Editing a nanobody against a bacterial endonuclease/exonuclease/phosphatase domain-containing protein

Target sequence: MKDKEIPTLIGGDFNIIPEDKDCYNPKAWEGDALFRPESINLWRSMLNIGYSDAFRIHNNRAAQFTFWDYQGGAWQKDHGIRIDHFLLSPEIADRMKSCTIDRAPRDKEKASDHTPIILEIHD

Starting nanobody (VHH) sequence: QVQLQESGGGLVQAGGSLRLSCAASGSDSRVLVNGWYRQAPGKQRELLASISEYGRTDYADSVKDRFTISRDNAKNTVYLQINSLKPEDTAVYYCNSLNLDDYYRLLEYWGQGTQVTVSS

Structure prediction before any mutation:
């Protein structure tokens, strides 16, 4: 039949805003490379073949961001986007314990414009 | 580097069929998924069908009963069988390959496209 799955975990800055609730203002991002149909189609093709967006397995809430620009007071206004992700093959997704966004480092002086995303998996 | 080359497009009467081919060369990374897209004039490119490295397929609702994606690993070629063609299927058809390199980065490769024109 089909070959056994190779368990696969893909993480990092994808530079893709997957859907409207992953953006503080979807209208402001229309046509941007991070929000173009081509980028969203790539994301959807991975989900269509069985990969899971780790963060969205347990969390469907809007305004859960991983990046805020340094300019324009974006951090203070919560003008962010979610572009850092973990994509999990089915076997790994079944072993996921949690996936969380740690906002605290972004609030620090000289912080990165991204904040960490943390994945926990069962043995 | 991976290069993709589509073929099999052309002019066909409504109700007809074509088999599109997407031959890959220069493969040096793991293929996760192959896809077929189309773009009609003035429209955005749309995903029609995808096939995973393990043979799992998915289709857009608009083409589900008429299009079939398949892959021949020995020939490093992906196919799209397009049946019961309608004038609204007229578009440039593109294949792509989404690969994973040794550093776990997603690499996206596109063909240059093949024209399909369906006459009434």
């Amino acid at each position: 039949m089909k070959d056994k799955e190779i368990p696969t975990l893909i993480g990092g800055d994808f530079n893709i805003i997957p859907e409207d609730k992953d953006c503080y203002n979807p209208k402001a991002w229309e046509g941007d490379a991070l929000f173009r149909p081509e980028s969203i189609n790539l994301w959807r093709s991975m989900l269509n073949i069985g990969y899971s967006d780790a963060f969205r397995i347990h969390n469907n809430r809007a305004a859960q961001f991983t990046f805020w620009d340094y300019q324009g007071g974006a951090w203070q206004k919560d003008h962010g986007i979610r572009i850092d992700h973990f994509l999990l093959s089915p076997e790994i997704a079944d072993r996921m314990k949690s996936c969380t966004i740690d906002r605290a480092p972004r609030d620090k002086e000289k912080a990165s414009d991204h904040t960490p995303i943390i994945l926990e998996i069962h043995d | 580097q991976v290069q993709l080359q589509e073929s099999g497009g052309g002019l066909v009467q409504a109700g007809g069929s074509l088999r599109l081919s997407c031959a890959a060369s220069g493969s040096d990374s793991r293929v996760l998924v192959n896809g077929w897209y189309r773009q009609a004039p003035g429209k955005q490119r749309e995903l029609l069908a995808s096939i995973s490295e393990y043979g799992r397929t998915d289709y857009a609702d608009s083409v589900k009963d008429r299009f079939t994606i398949s892959r021949d690993n020995a020939k490093n070629t992906v196919y799209l069988q397009i049946n019961s063609l309608k004038p609204e299927d007229t578009a440039v058809y593109y294949c792509n390959s989404l690969n994973l390199d040794d550093y776990y980065r997603l690499l996206e490769y596109w063909g240059q496209g093949t024209q399909v024109t369906v006459s009434s």

The site on this bacterial protein comprised a helical face, running from P37 to I49, and a neighboring loop and strand, including I6, T8 and I10. The binder's CDR2 lay near target N48 and I49, its CDR3 reached L42, M46 and I10, and its CDR1 spanned both regions. Residues are numbered sequentially along each chain, not by an antibody scheme. All structures and binding effects here are computed estimates that only experiments could confirm.

The first edit was L98->W in the binder's CDR3, and its predicted effect on binding was strongly unfavorable. Leucine had rested against target L42 and M46, a good match of nonpolar side chains. With tryptophan, no reliable bound arrangement emerged, which suggests that the large, rigid ring was hard to accommodate. The starting design remained the running best.

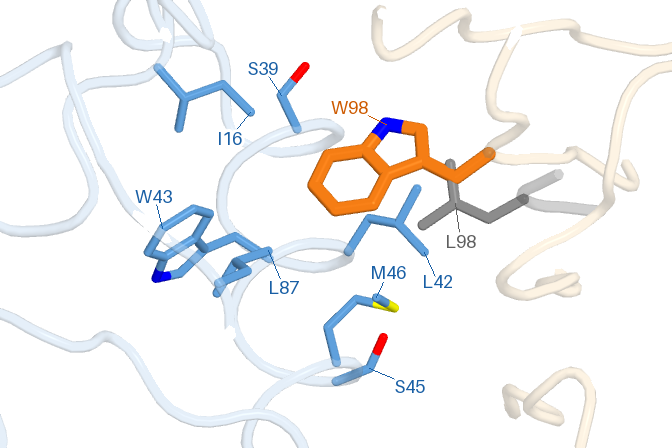
L98->W near target L42, W43, S45 and M46, with the old side chain in gray, the new one in orange and target residues in blue. Each close-up shows one of several predicted models, with close polar atoms joined by dashes; the text counts only contacts that most of the models share.

Given Y104->A in CDR3, predicted binding stayed about level. The tyrosine had only grazed target L9 and I10, and alanine still grazed I10, so the ring probably contributed little. Elsewhere, binder R56 and D58 lost some contact with target N48 at no evident cost. The edit was not kept.

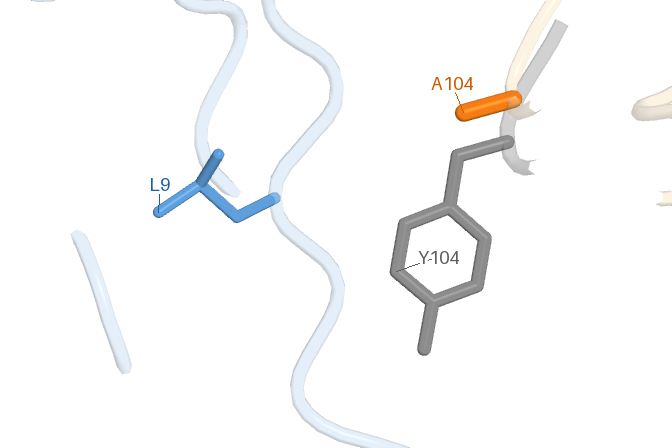
Y104->A beside target L9.

With Y54->V in CDR2, affinity was expected to increase. Tyrosine had leaned on target E5 and hydrogen-bonded to the backbone of I6, whereas valine merely brushed K4 and E5. These contacts do not explain the gain, and they show that a modelled hydrogen bond is not always worth preserving. This variant became the running best.

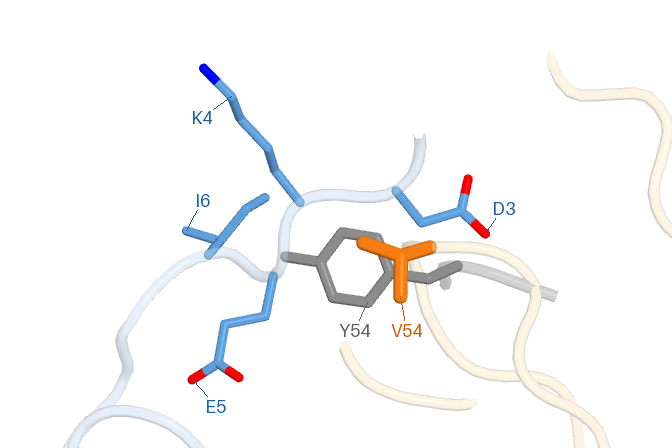
Y54->V beside target D3, K4, E5 and I6.

Against the new running best, L98->W likely lost on binding. Tryptophan retained leucine's partners, target L42 and M46, and also reached I16. However, framework residues Y37, Q44 and L47 let go of target N41, P37 and S45, respectively, although Y37 found E38. The ring may have made room for itself at the expense of the surrounding fit, and it was dropped.

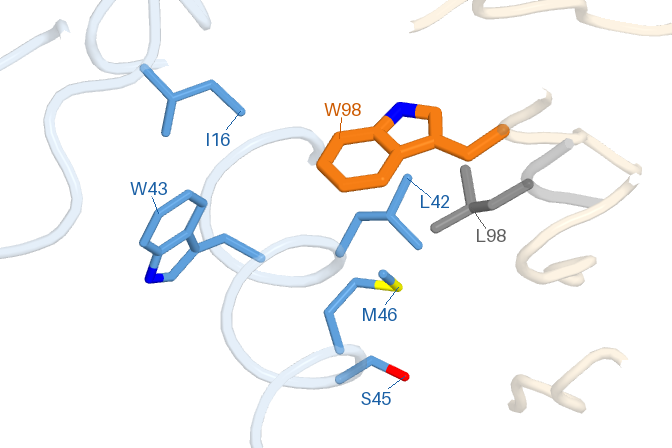
L98->W among target I16, L42, W43, S45 and M46.

According to the prediction, the D58->E variant bound worse than the running best. Aspartate in this CDR2 position had nestled against target N48 and hydrogen-bonded to it. Glutamate, with the same charge and an extra methylene, lost that bond and hardly met N48, while framework contacts with the helix also fell away. Charge alone was evidently insufficient, and aspartate stayed.

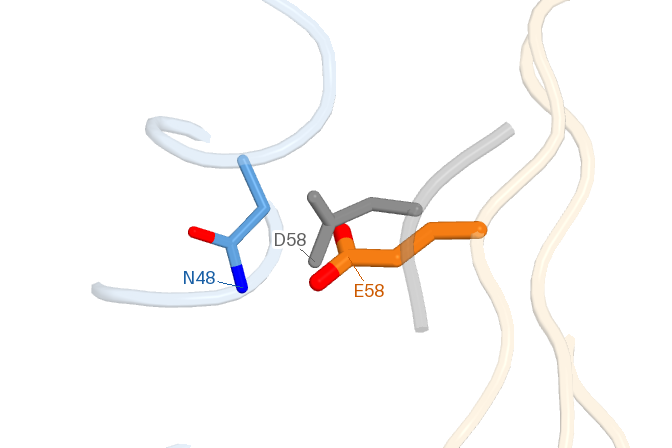
D58->E beside target N48.

Computationally, the binder carrying D58->M bound less well than the running best. Methionine lay against target N48 but did not replace aspartate's hydrogen bond. Binder Y37 gained a hydrogen bond to target S45 and binder L106 reached M46, yet the edit was rejected. Together with the glutamate result, this suggested that a short polar side chain suited the spot.

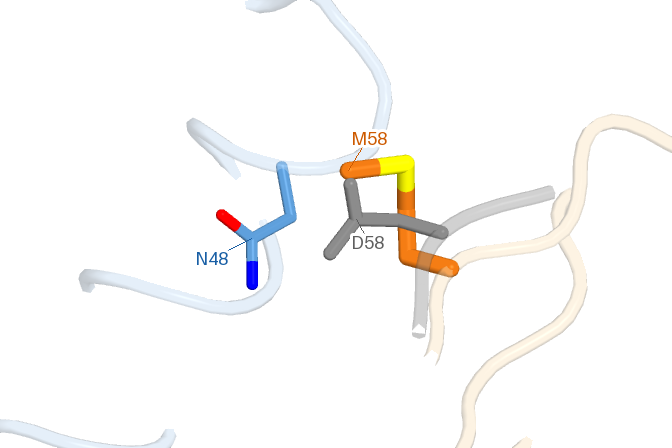
D58->M beside target N48.

For S50->M in CDR2, the computed effect on binding was favorable. Serine had scarcely reached target S45 and I49, while the longer methionine settled against L42, S45 and M46, plausibly covering nonpolar helix surface. The binder also shifted, bringing its L32 onto target I10, V33 onto M46 and Y37 onto E38, and giving up earlier framework contacts. The gain may therefore reflect the whole new fit. M50 joined V54 in the running best.

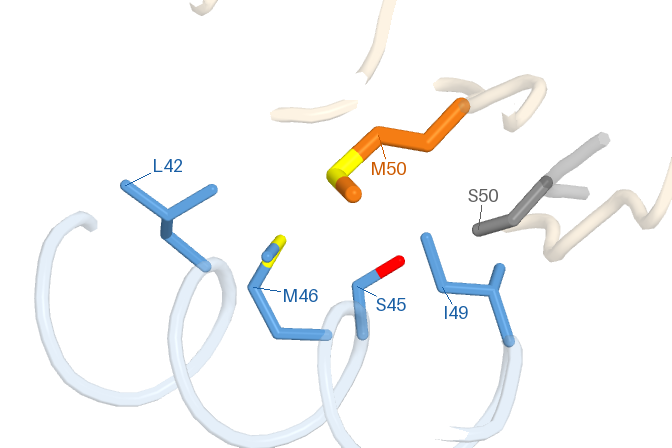
S50->M near target L42, S45, M46 and I49.

When L98->W was applied to this design, predicted binding dropped sharply. Leucine now only skimmed target L42 and M46, and tryptophan made fuller contact with L42. However, binder Y37 and R45 lost their packing against target E38, and binder V54 left K4. Light contact at position 98 apparently did not mean there was room for a ring, so leucine stayed.

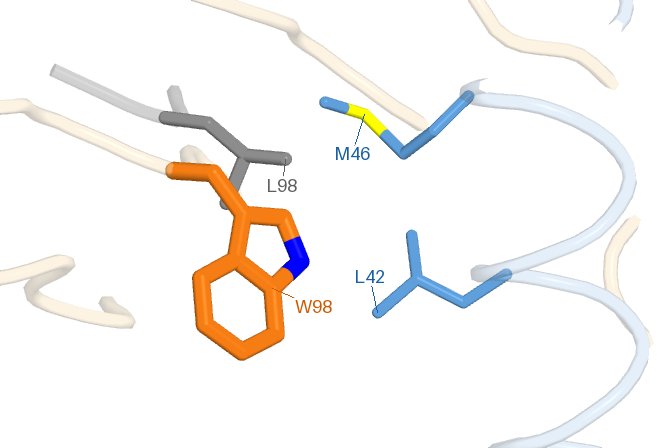
L98->W beside target L42 and M46.

With V33->M in CDR1, modelled affinity increased. Valine had already touched target M46 and I49, and methionine kept both while extending to Y51. Its flexible, nonpolar chain probably covered this hydrophobic patch more fully. Binder M50 relinquished target S45 and M46, and binder V54 moved off K4, but the variant still became the running best, carrying M33, M50 and V54.

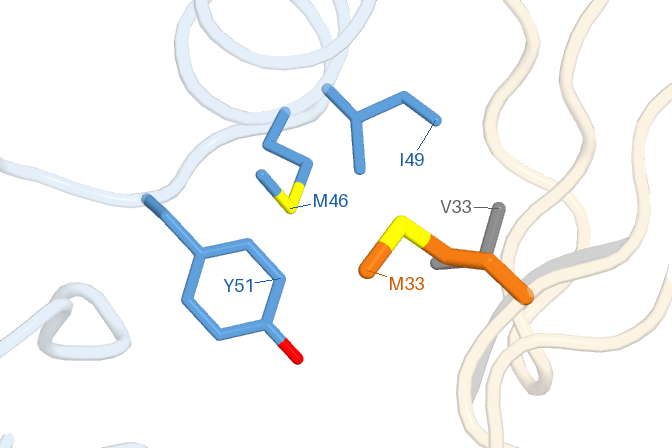
V33->M near target M46, I49 and Y51.

Against that running best, L98->W likely lost on binding. Where leucine had just brushed target L42, tryptophan pressed against E38, S39 and L42. Meanwhile binder Y104 lost its backbone hydrogen bond with target G11, binder L106 left I10, and binder R45 lost its packing against E38. Local gains again seemed to be paid for elsewhere, and the edit was discarded.

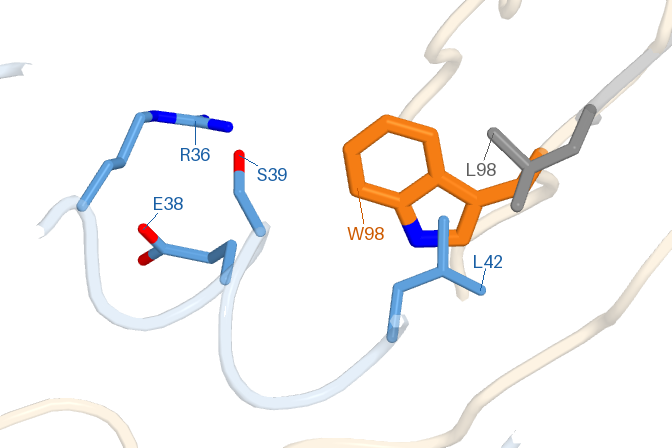
L98->W near target R36, E38, S39 and L42.

The prediction had the L32->I variant binding much like the running best. Both isomers rested on target I10 from this CDR1 position, and binder D58 picked up contact with I49. Nonpolar contact with the strand seemed to matter more than where the side chain branched. Leucine was retained.

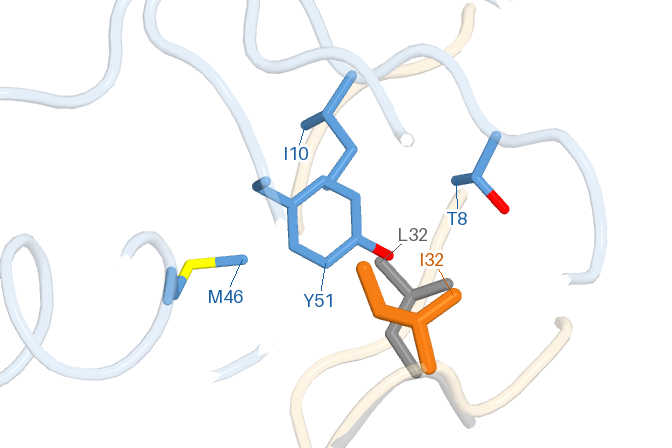
L32->I near target T8, I10, M46 and Y51.

Computationally, the binder carrying R30->K in CDR1 bound less well than the running best. Lysine preserved both the positive charge and the hydrogen bond to target T8, and small contacts were gained elsewhere. Arginine's broad, flat guanidinium group may suit this loop better, but the contacts do not account for the loss. R30 stayed.

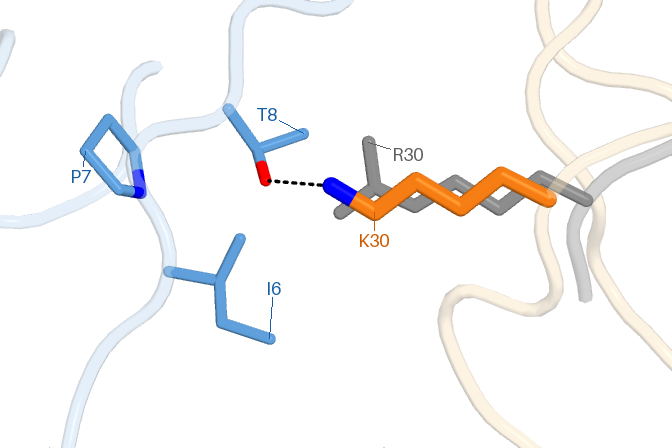
R30->K beside target I6, P7 and T8.

The predicted effect of S52->K in CDR2 was strongly unfavorable. Serine had sat at the fringe of target I49, whereas lysine lay against it and hydrogen-bonded to its backbone. The binder shifted, and although it made new contacts on the helix, its L32 left target I10, M33 left M46 and Y37 left E38. The long, charged side chain probably displaced a better arrangement, and it was not adopted.

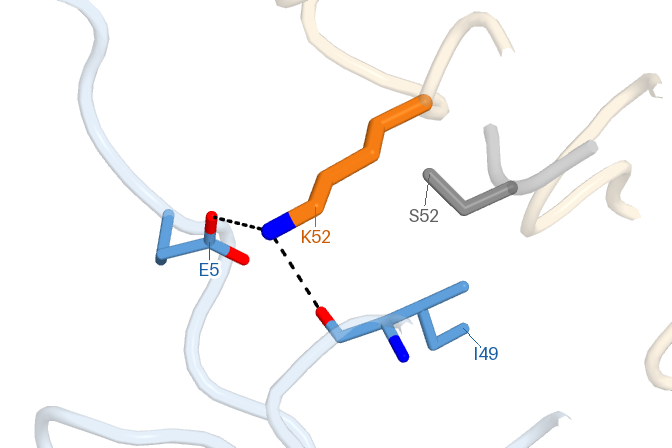
S52->K near target E5 and I49.

Given Y104->A on the current running best, computed binding held roughly steady. Tyrosine by now lay against target L9 and formed a backbone-to-backbone hydrogen bond with G11. Alanine preserved both, as might be expected when an interaction relies mostly on the main chain. The running best was unchanged.

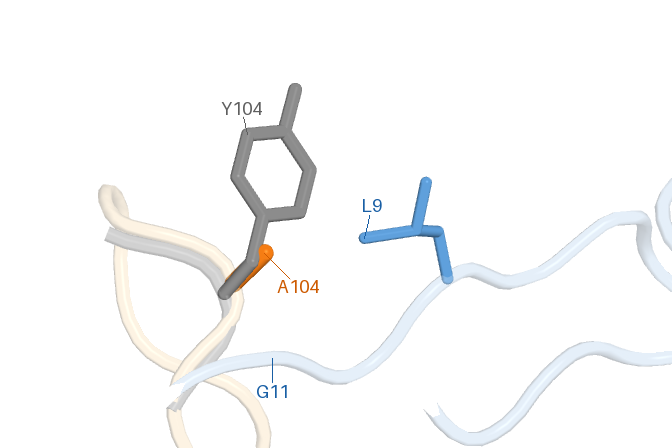
Y104->A beside target L9 and G11.

With D58->Q, affinity was expected to decrease greatly. Aspartate had been tucked against target S45 and N48, hydrogen-bonding to each. Glutamine kept contact with N48, bonding to its backbone, but lost S45. The binder shifted as it had with K52, losing the same contacts with target I10, M46 and E38. Every replacement tried at position 58 was longer than aspartate, so its short reach may be what fitted. The edit was rejected.

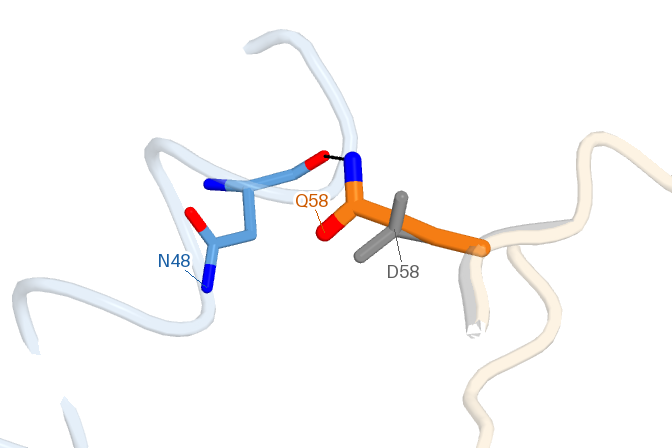
D58->Q beside target N48, with the old binder laid onto the new pose.

Against the running best, Y104->F likely tied on binding. Removing the hydroxyl left the contact with target L9 and the backbone hydrogen bond with G11 intact. As with alanine, the side chain's identity seemed to matter little, and tyrosine stayed.

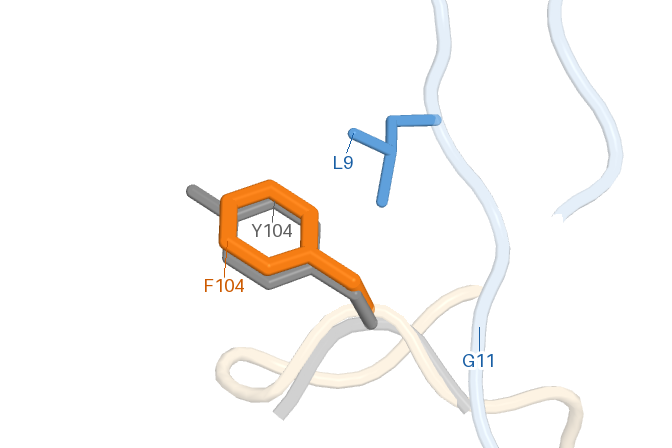
Y104->F beside target L9 and G11.

The best design overall combined Y54->V, S50->M and V33->M. It was predicted to bind far better than the starting nanobody, with a confidently modelled interface.

Final sequence: QVQLQESGGGLVQAGGSLRLSCAASGSDSRVLMNGWYRQAPGKQRELLAMISEVGRTDYADSVKDRFTISRDNAKNTVYLQINSLKPEDTAVYYCNSLNLDDYYRLLEYWGQGTQVTVSS

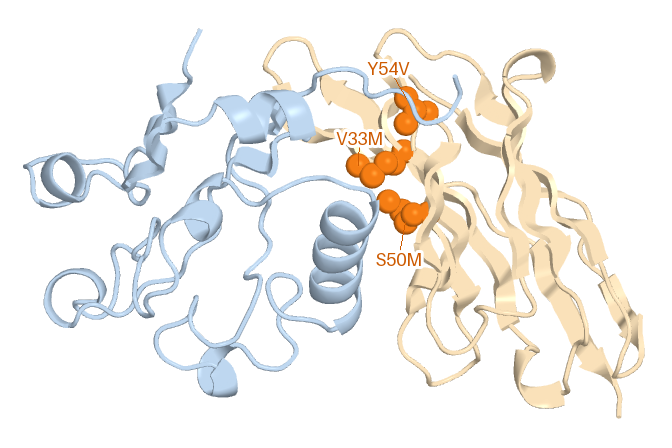
The whole final complex, with the target in pale blue, the binder in pale orange and the side chains that differ from the start as orange spheres.

For this target, the predictions favor flexible nonpolar side chains against the helical face: methionine at binder position 33 over target M46, I49 and Y51, and methionine at 50 against L42. They favor polar partners around that patch, with binder D58 hydrogen-bonding to target S45 and N48, R56 to the backbone of I49, and framework R45 forming a salt bridge with E38, which Y37 also touched.

On the target's strand and loop, the modelled interface placed binder L32, L100 and L106 around I10, with isoleucine equally acceptable at 32. Position 104 bonded to target G11 through its backbone and tolerated tyrosine, phenylalanine or alanine. The predictions prefer arginine to lysine at 30, beside target T8, and valine to tyrosine at 54, which ended up against target I6.

They argue against tryptophan at 98, lysine at 52, and glutamate, methionine or glutamine at 58. Several of these edits added contacts while disturbing others, so an edit is best judged by its predicted effect on the whole interface.